Researcher: The target is small ribosomal subunit protein eS17 from Candidatus Lokiarchaeota archaeon: MCGKVRTETIKKYANKIYETFSDKFNLDFENNKKVLKDYTIYNSKHFRNRIAGYITRILKTKMMQEKIDNQDTS

The starting nanobody, numbered sequentially, is: QVQLVESGGGLVQPGGSLRLSCAASGSTRLIASMGWYRQAPGEQRESVASMTDAGRTDYADSVKGRFTISRDNAKNTVALQMNSLKPEDTAVYYCHASVYRYYGYANYWGQGTQVTVSS

Structure prediction before any mutation:
């Protein structure tokens, strides 16, 4: 079970990476994995995938909120 | 869909200042970046300044130290403070927004505002 990195650690690194590269990510998890591989020094595939997942979730949450706003507008 | 409305252009003497403003409306939660491009007659449109949704700024070399981009997230507006203006800054300035998509990005443009620097 040593392969699980704490969620707080993932959020910390994801937020720092997002500050620098937010305009390189999109809602596609595969793209976001590739961006992390191309632009970061992190060699752990599992770590990069966790960060990519978190970033993808941020963007999908924005999309869901936008859909809710459009359904609720007059 | 995102709508962009610019304001603040005009005529100014060399060395003067102008402040451009751009308000975004519509589907603004997915805006990845906002910024300014400019186009002089016969030239290609070029990037001037941009700010990402995370606050990172980028400037064209020709405007660094003279132009400052800022953002009011509560109003979904971006402003460009242009100081020490030169005749070479004369152009139509366009507000631009990049919007996250499932694949790639969508680009939205304002209608443009003329900035003229002339004695």

Modeller: All structures and outcomes here are computed predictions, with nothing measured in a lab.

Researcher: What does Arg29Ser do in the nanobody's CDR1?

Modeller: It ranks worse than the starting design, which remains the baseline. Arg29 lies against the target's Gln65 and Glu66 and forms a salt bridge with Asp69. Serine has neither the reach nor the charge for that bridge, a possible cause, but the variant cannot be placed reliably.

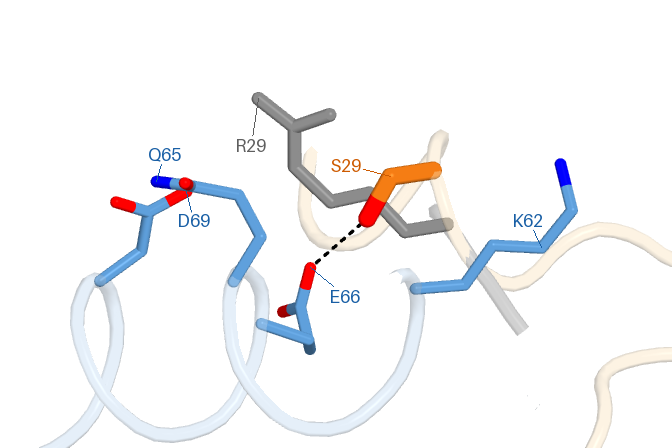
Arg29Ser near target Lys62, Gln65, Glu66 and Asp69, with the old side chain gray, the new one orange and target residues blue. Here and below, any dashes link polar atoms that lie close in one sampled model; a bond that most other predictions lack is treated as absent in the text.

Researcher: What about Ser27Gly/Thr52Ser/Asp53Asn?

Modeller: That ranks far lower. In the baseline, Ser27 hydrogen-bonds to target Glu66, while in CDR2 Thr52 rests against Asp23 and Asp53 hydrogen-bonds to Tyr18 and Ser22. The variant's position is uncertain, and no single mutation can be blamed.

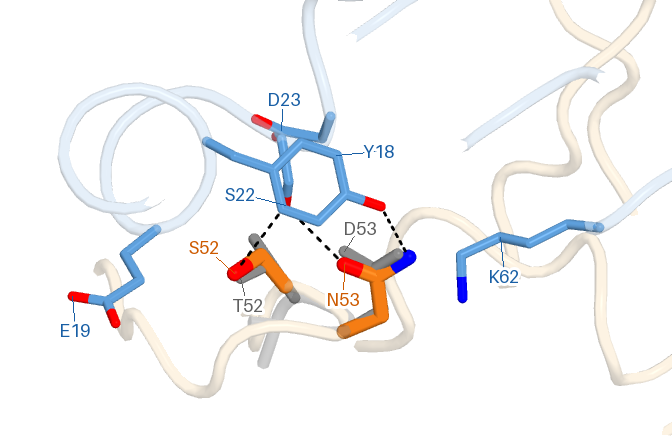
Asp53Asn and Thr52Ser near target Tyr18, Ser22 and Asp23.

Researcher: And Leu30Ser/Arg56Ser/Tyr105Ser?

Modeller: It is predicted to bind much worse, with no dependable pose. Leu30 normally touches target Lys62 and Met63, Arg56 bonds to the Thr20 backbone and pairs with Asp23, and Tyr105 hydrogen-bonds to the backbone of Asp23, Lys24 and Phe25. Serines probably leave too little bulk and reach across these sites.

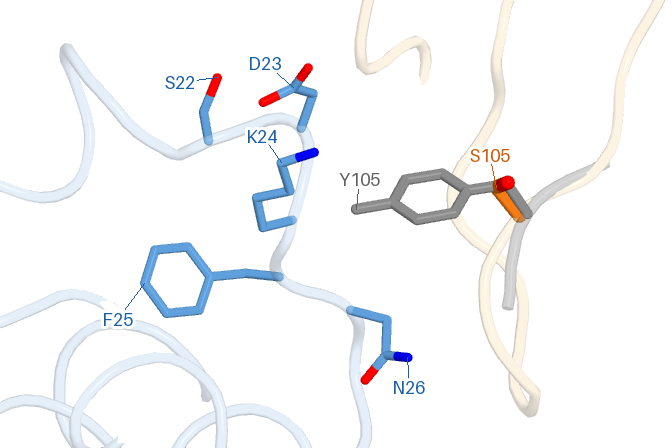
Tyr105Ser overlaid on the baseline's pose, near target Asp23, Lys24 and Phe25.

Researcher: How does Tyr105His fare in CDR3?

Modeller: The modelled interaction gets much stronger, and this becomes the baseline. Histidine keeps the contact with target Asp23 and the hydrogen bond to the Phe25 backbone, although tyrosine's other backbone bonds are absent. The contacts alone don't explain the gain; perhaps the smaller polar ring fits better where the target's helix turns into a loop.

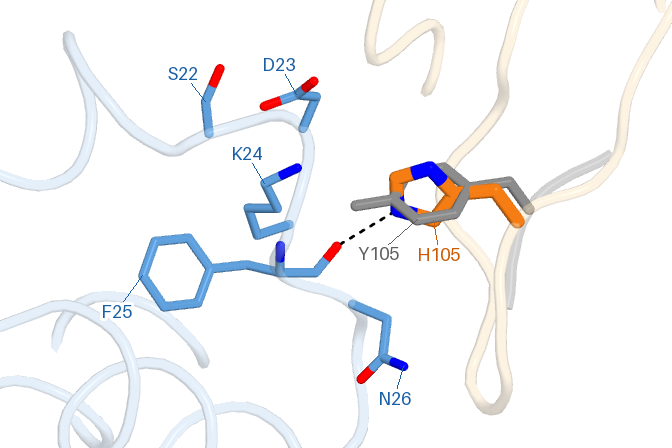
Tyr105His beside target Asp23, Lys24, Phe25 and Asn26.

Researcher: What happens with Arg29Ser/Tyr100Arg/Arg101Thr?

Modeller: The combination ranks higher, and all three are carried forward. In CDR3, Arg100 keeps tyrosine's hydrogen bonds to target Tyr18 and the Ser22 backbone, adding one to the Phe25 backbone and a contact with Asn26. Its long side chain, tipped with hydrogen-bond donors, seems suited to reaching backbone oxygens. Thr101 preserves the backbone pairing with Leu27.

In CDR1, Ser29 gives up the Asp69 salt bridge but gains a hydrogen bond to Glu66. The nanobody's Ser27 lets go of Glu66 as Thr28 engages it, and Leu30 shifts toward target Leu27 and Leu59. Arg29Ser ranked worse alone, so either its effect depends on context or the other mutations outweigh it.

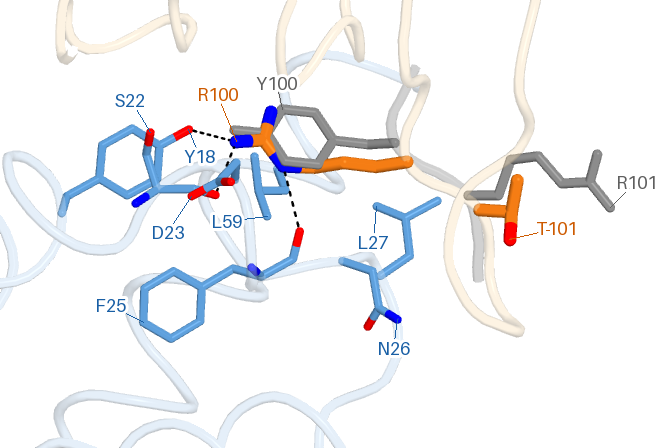
Tyr100Arg and Arg101Thr near target Tyr18, Ser22, Phe25, Asn26, Leu27 and Leu59.

Researcher: What does Gly104Tyr do?

Modeller: It is predicted to diminish binding. Either residue only grazes target Asn26, but the neighbours rearrange. The nanobody's Tyr102 and Tyr103 gain contacts around Asn26 and Asp28, while Thr101 loses its pairing with Leu27, Arg100 its packing against Phe25, and Leu30 its contact with Leu59. Glycine may permit a CDR3 shape that tyrosine disfavors.

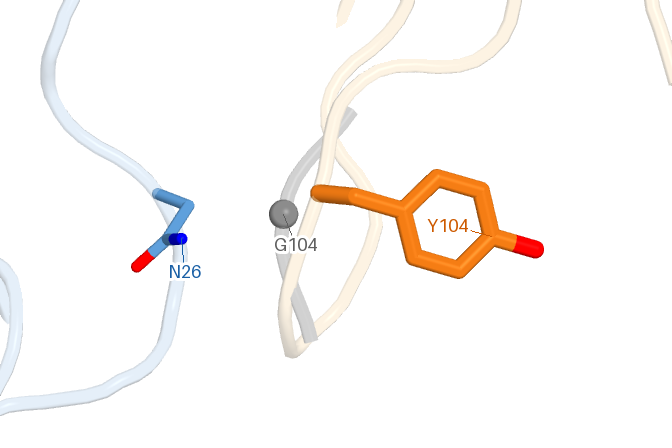
Gly104Tyr beside target Asn26.

Researcher: How about Ala54Pro in CDR2?

Modeller: That ranks far worse. Alanine sits against target Tyr18 and Glu19, and proline keeps both and adds Ser22, so lost contacts are not the explanation. Proline's rigid ring and missing backbone NH could strain this turn.

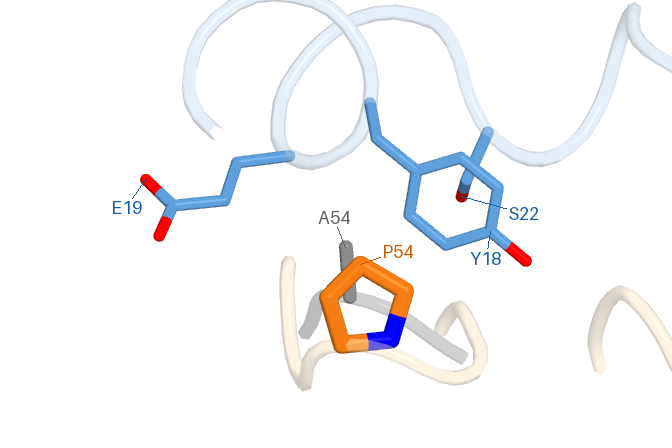
Ala54Pro against target Tyr18, Glu19 and Ser22.

Researcher: And Asp53Glu/Thr101Phe/Tyr102Leu?

Modeller: The modelled interaction gets much weaker, and the pose is unreliable. Glutamate may overshoot Asp53's bonds to target Tyr18 and Ser22. Phenylalanine adds bulk where Thr101 pairs with Leu27, and leucine replaces a ring lying against Leu27 and Met63. Any of them could be responsible.

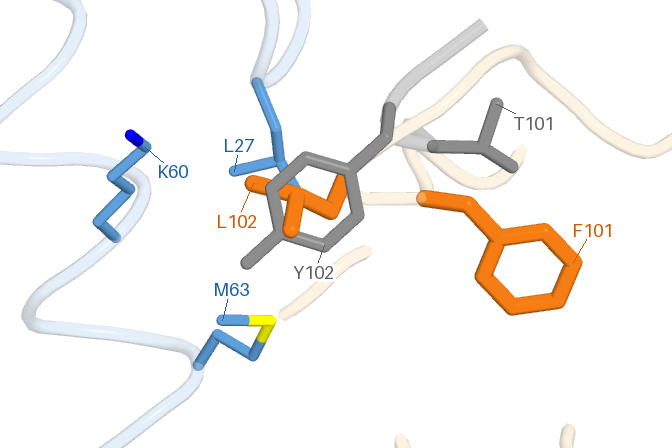
Tyr102Leu and Thr101Phe overlaid on the baseline's pose, near target Leu27, Lys60 and Met63.

Researcher: What comes of Leu30Pro?

Modeller: It is predicted to bind far worse. Leucine meets a hydrophobic patch of target Leu27, Leu59 and Met63, whereas proline touches Lys62 and Met63. The adjacent Thr28 and Ser29 also lose hydrogen bonds to Glu66, suggesting that proline distorts CDR1 beyond its own position.

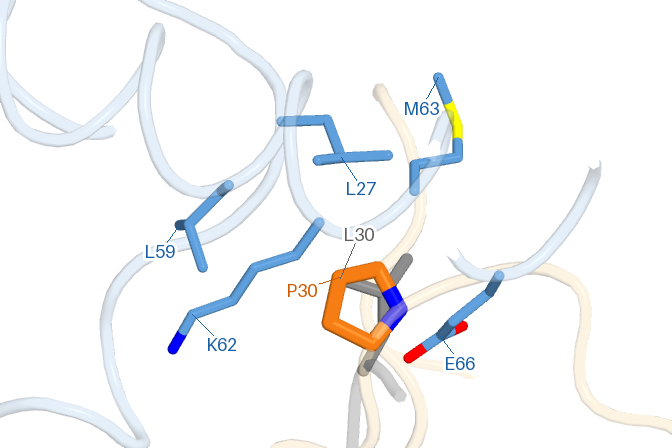
Leu30Pro near target Leu27, Leu59, Lys62, Met63 and Glu66.

Researcher: What about Leu30Gly/Thr52Pro/Asp53Arg?

Modeller: It ranks much lower and yields no trustworthy placement. Glycine removes the leucine side chain, proline lacks the hydroxyl of Thr52, which in this baseline hydrogen-bonds to target Ser22, and arginine reverses the charge facing Tyr18 and Ser22. Disruption of CDR2 is plausible but not isolated.

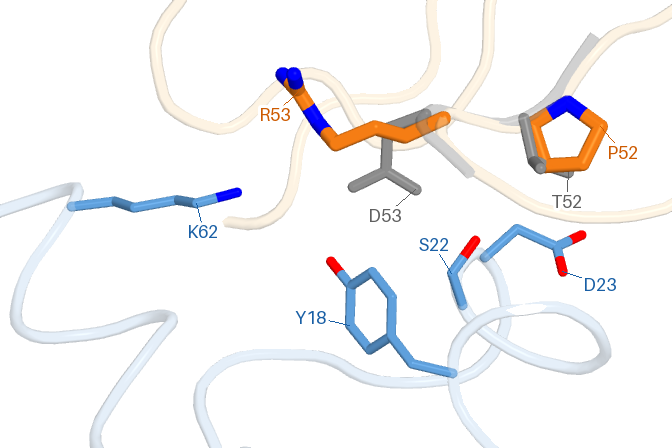
Asp53Arg and Thr52Pro overlaid on the baseline's pose, near target Tyr18, Ser22 and Asp23.

Researcher: How does Ser29Tyr/Thr101Trp/Gly104Ser do?

Modeller: Far worse than the baseline in the ranking. Tyr29 reaches target Gln65 and hydrogen-bonds to Asp69, but Trp101 loses the backbone pairing with Leu27, and Ser104 merely brushes Asn26. Arg100 also slips off Phe25, and Leu30 off Leu59. These losses echo Gly104Tyr, so a reshaped CDR3 may be the cause.

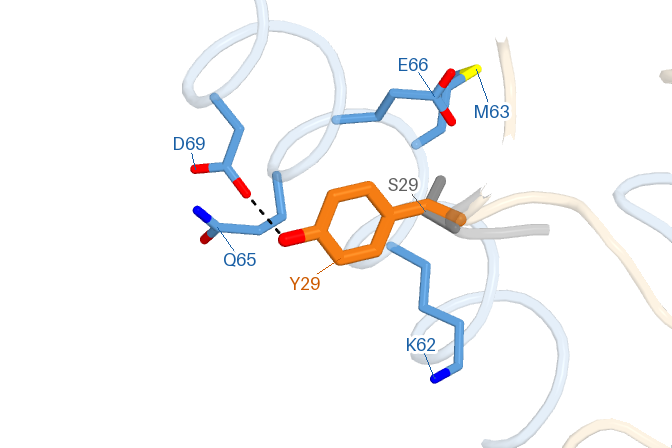
Ser29Tyr near target Lys62, Gln65, Glu66 and Asp69.

Researcher: And Ala32Lys/Arg100His?

Modeller: The pair is predicted to diminish binding sharply, leaving the pose in doubt. Ala32, in CDR1, lies against target Asp23, where lysine offers a complementary charge but may not fit. Histidine is also shorter than the arginine that reaches the Ser22 and Phe25 backbone.

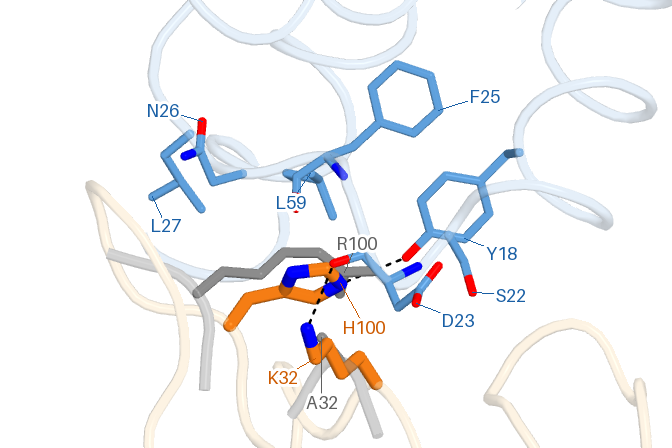
Arg100His and Ala32Lys near target Tyr18, Ser22, Asp23 and Phe25.

Researcher: What does Ser29Asp/Ala54Gln give?

Modeller: A much weaker modelled interaction. Asp29 keeps the backbone bond to target Glu66 but loses serine's additional hydrogen bond and brings two negative charges together. Gln54 touches Tyr18 and Glu19 as alanine does, while Asp53 stops packing against Tyr18 and Leu30 leaves Leu59. Repulsion and crowding could both contribute.

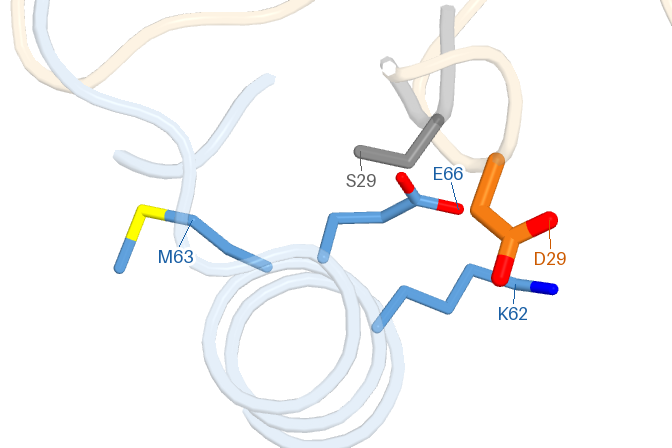
Ser29Asp beside target Lys62, Met63 and Glu66.

Researcher: How about Thr28Val/Leu30Gly/Tyr103Glu?

Modeller: It ranks about level, so the baseline stays. Val28 keeps the bond to target Glu66, which uses the backbone, and Glu103, like tyrosine, hardly meets Asn26. Gly30 gives up the hydrophobic patch, while Tyr102 gains Lys60 and Arg100 comes near the like-charged Lys62. Leucine is thus dispensable in this combination, which suggests that proline's problem is backbone shape.

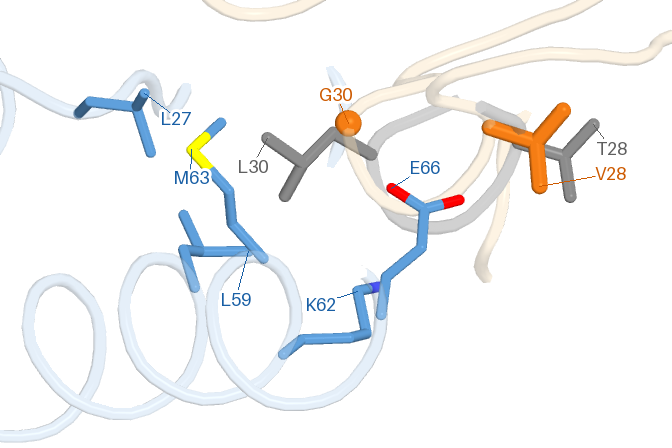
Leu30Gly and Thr28Val near target Leu27, Leu59, Met63 and Glu66.

Researcher: What happens with Tyr102Arg?

Modeller: Predicted binding is essentially unchanged, and tyrosine stays. The ring's contacts with target Leu27 and Met63 give way to a backbone pairing with Asp28. Tyr103 also gains Asp28, while Leu30 loses Leu59. The gains and losses may cancel.

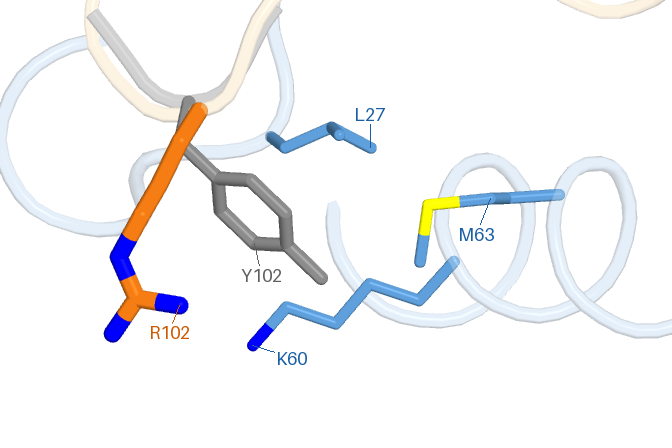
Tyr102Arg near target Leu27, Lys60 and Met63.

Researcher: And Arg100His by itself?

Modeller: It ranks far lower. Histidine still hydrogen-bonds to target Tyr18 and the Phe25 backbone, but loses the Ser22 bond and the packing against Phe25 and Asn26. Leu30 also leaves Leu27 and Leu59, and Ala32 leaves Asp23. Histidine seems too short for a site that tyrosine and arginine both span, which could account for much of the Ala32Lys/Arg100His result.

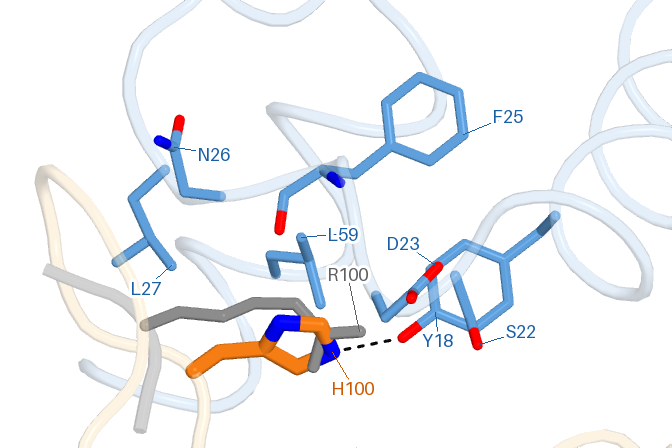
Arg100His among target Tyr18, Ser22, Phe25, Asn26 and Leu59.

Researcher: What about Leu30Val/Ala54Tyr?

Modeller: That is predicted to bind worse. Valine retains only target Met63 from the hydrophobic patch. Tyr54 hydrogen-bonds to Glu19 but loses Tyr18, and Thr28 gains a bond to Glu66. Since glycine at 30 is tolerated in another combination, bulk at 54 is a reasonable suspect, though unproven.

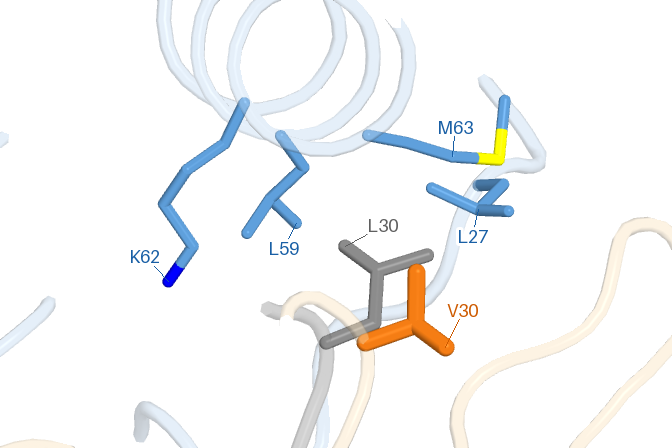
Leu30Val near target Leu27, Leu59 and Met63.

Researcher: How does Ser33Thr/Tyr103His fare?

Modeller: It is predicted to boost binding, and both mutations are kept. In CDR1, Ser33 has no consistent target contact and threonine just brushes Asp23. His103, like tyrosine, only skims Asn26. Such marginal contacts don't explain the gain or show which mutation provides it.

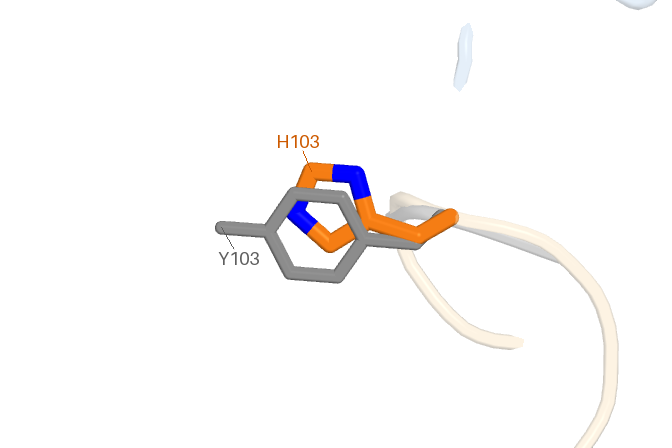
Tyr103His, with no target residue close enough to be drawn.

Researcher: Which design comes out best overall?

Modeller: That one, carrying Arg29Ser/Ser33Thr/Tyr100Arg/Arg101Thr/Tyr103His/Tyr105His. It ranks far above the start, with a confidently predicted interface.

Its sequence is: QVQLVESGGGLVQPGGSLRLSCAASGSTSLIATMGWYRQAPGEQRESVASMTDAGRTDYADSVKGRFTISRDNAKNTVALQMNSLKPEDTAVYYCHASVRTYHGHANYWGQGTQVTVSS

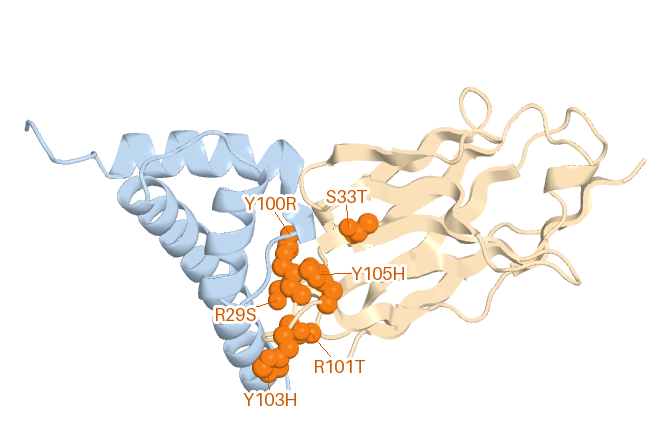
The final complex, with the target pale blue, the nanobody pale orange and side chains that differ from the start as orange spheres.

Researcher: What does this target want from a binder?

Modeller: The predictions favor hydrogen bonding along the target's helix and loop from Tyr18 to Leu27. In CDR3, that means a long donor such as arginine at 100 and histidine at 105, the clearest individual gain, with Thr101 pairing backbones with Leu27 and flexible glycine at 104. In CDR2, they favor a small alanine at 54 and retaining Thr52, Asp53 and Arg56 against Tyr18, Thr20, Ser22 and Asp23, though those three change only in combinations.

In CDR1, the best design holds target Glu66 through the backbone at 28 and 29 and a small, neutral Ser29. Leu30 and Tyr102 cover the target's hydrophobic patch, but each is replaceable in some settings.

The predictions disfavor proline at 30 or 54, histidine at 100 and tyrosine at 104. On less direct evidence, they also argue against an acid at 29 and large side chains at 54 or 101.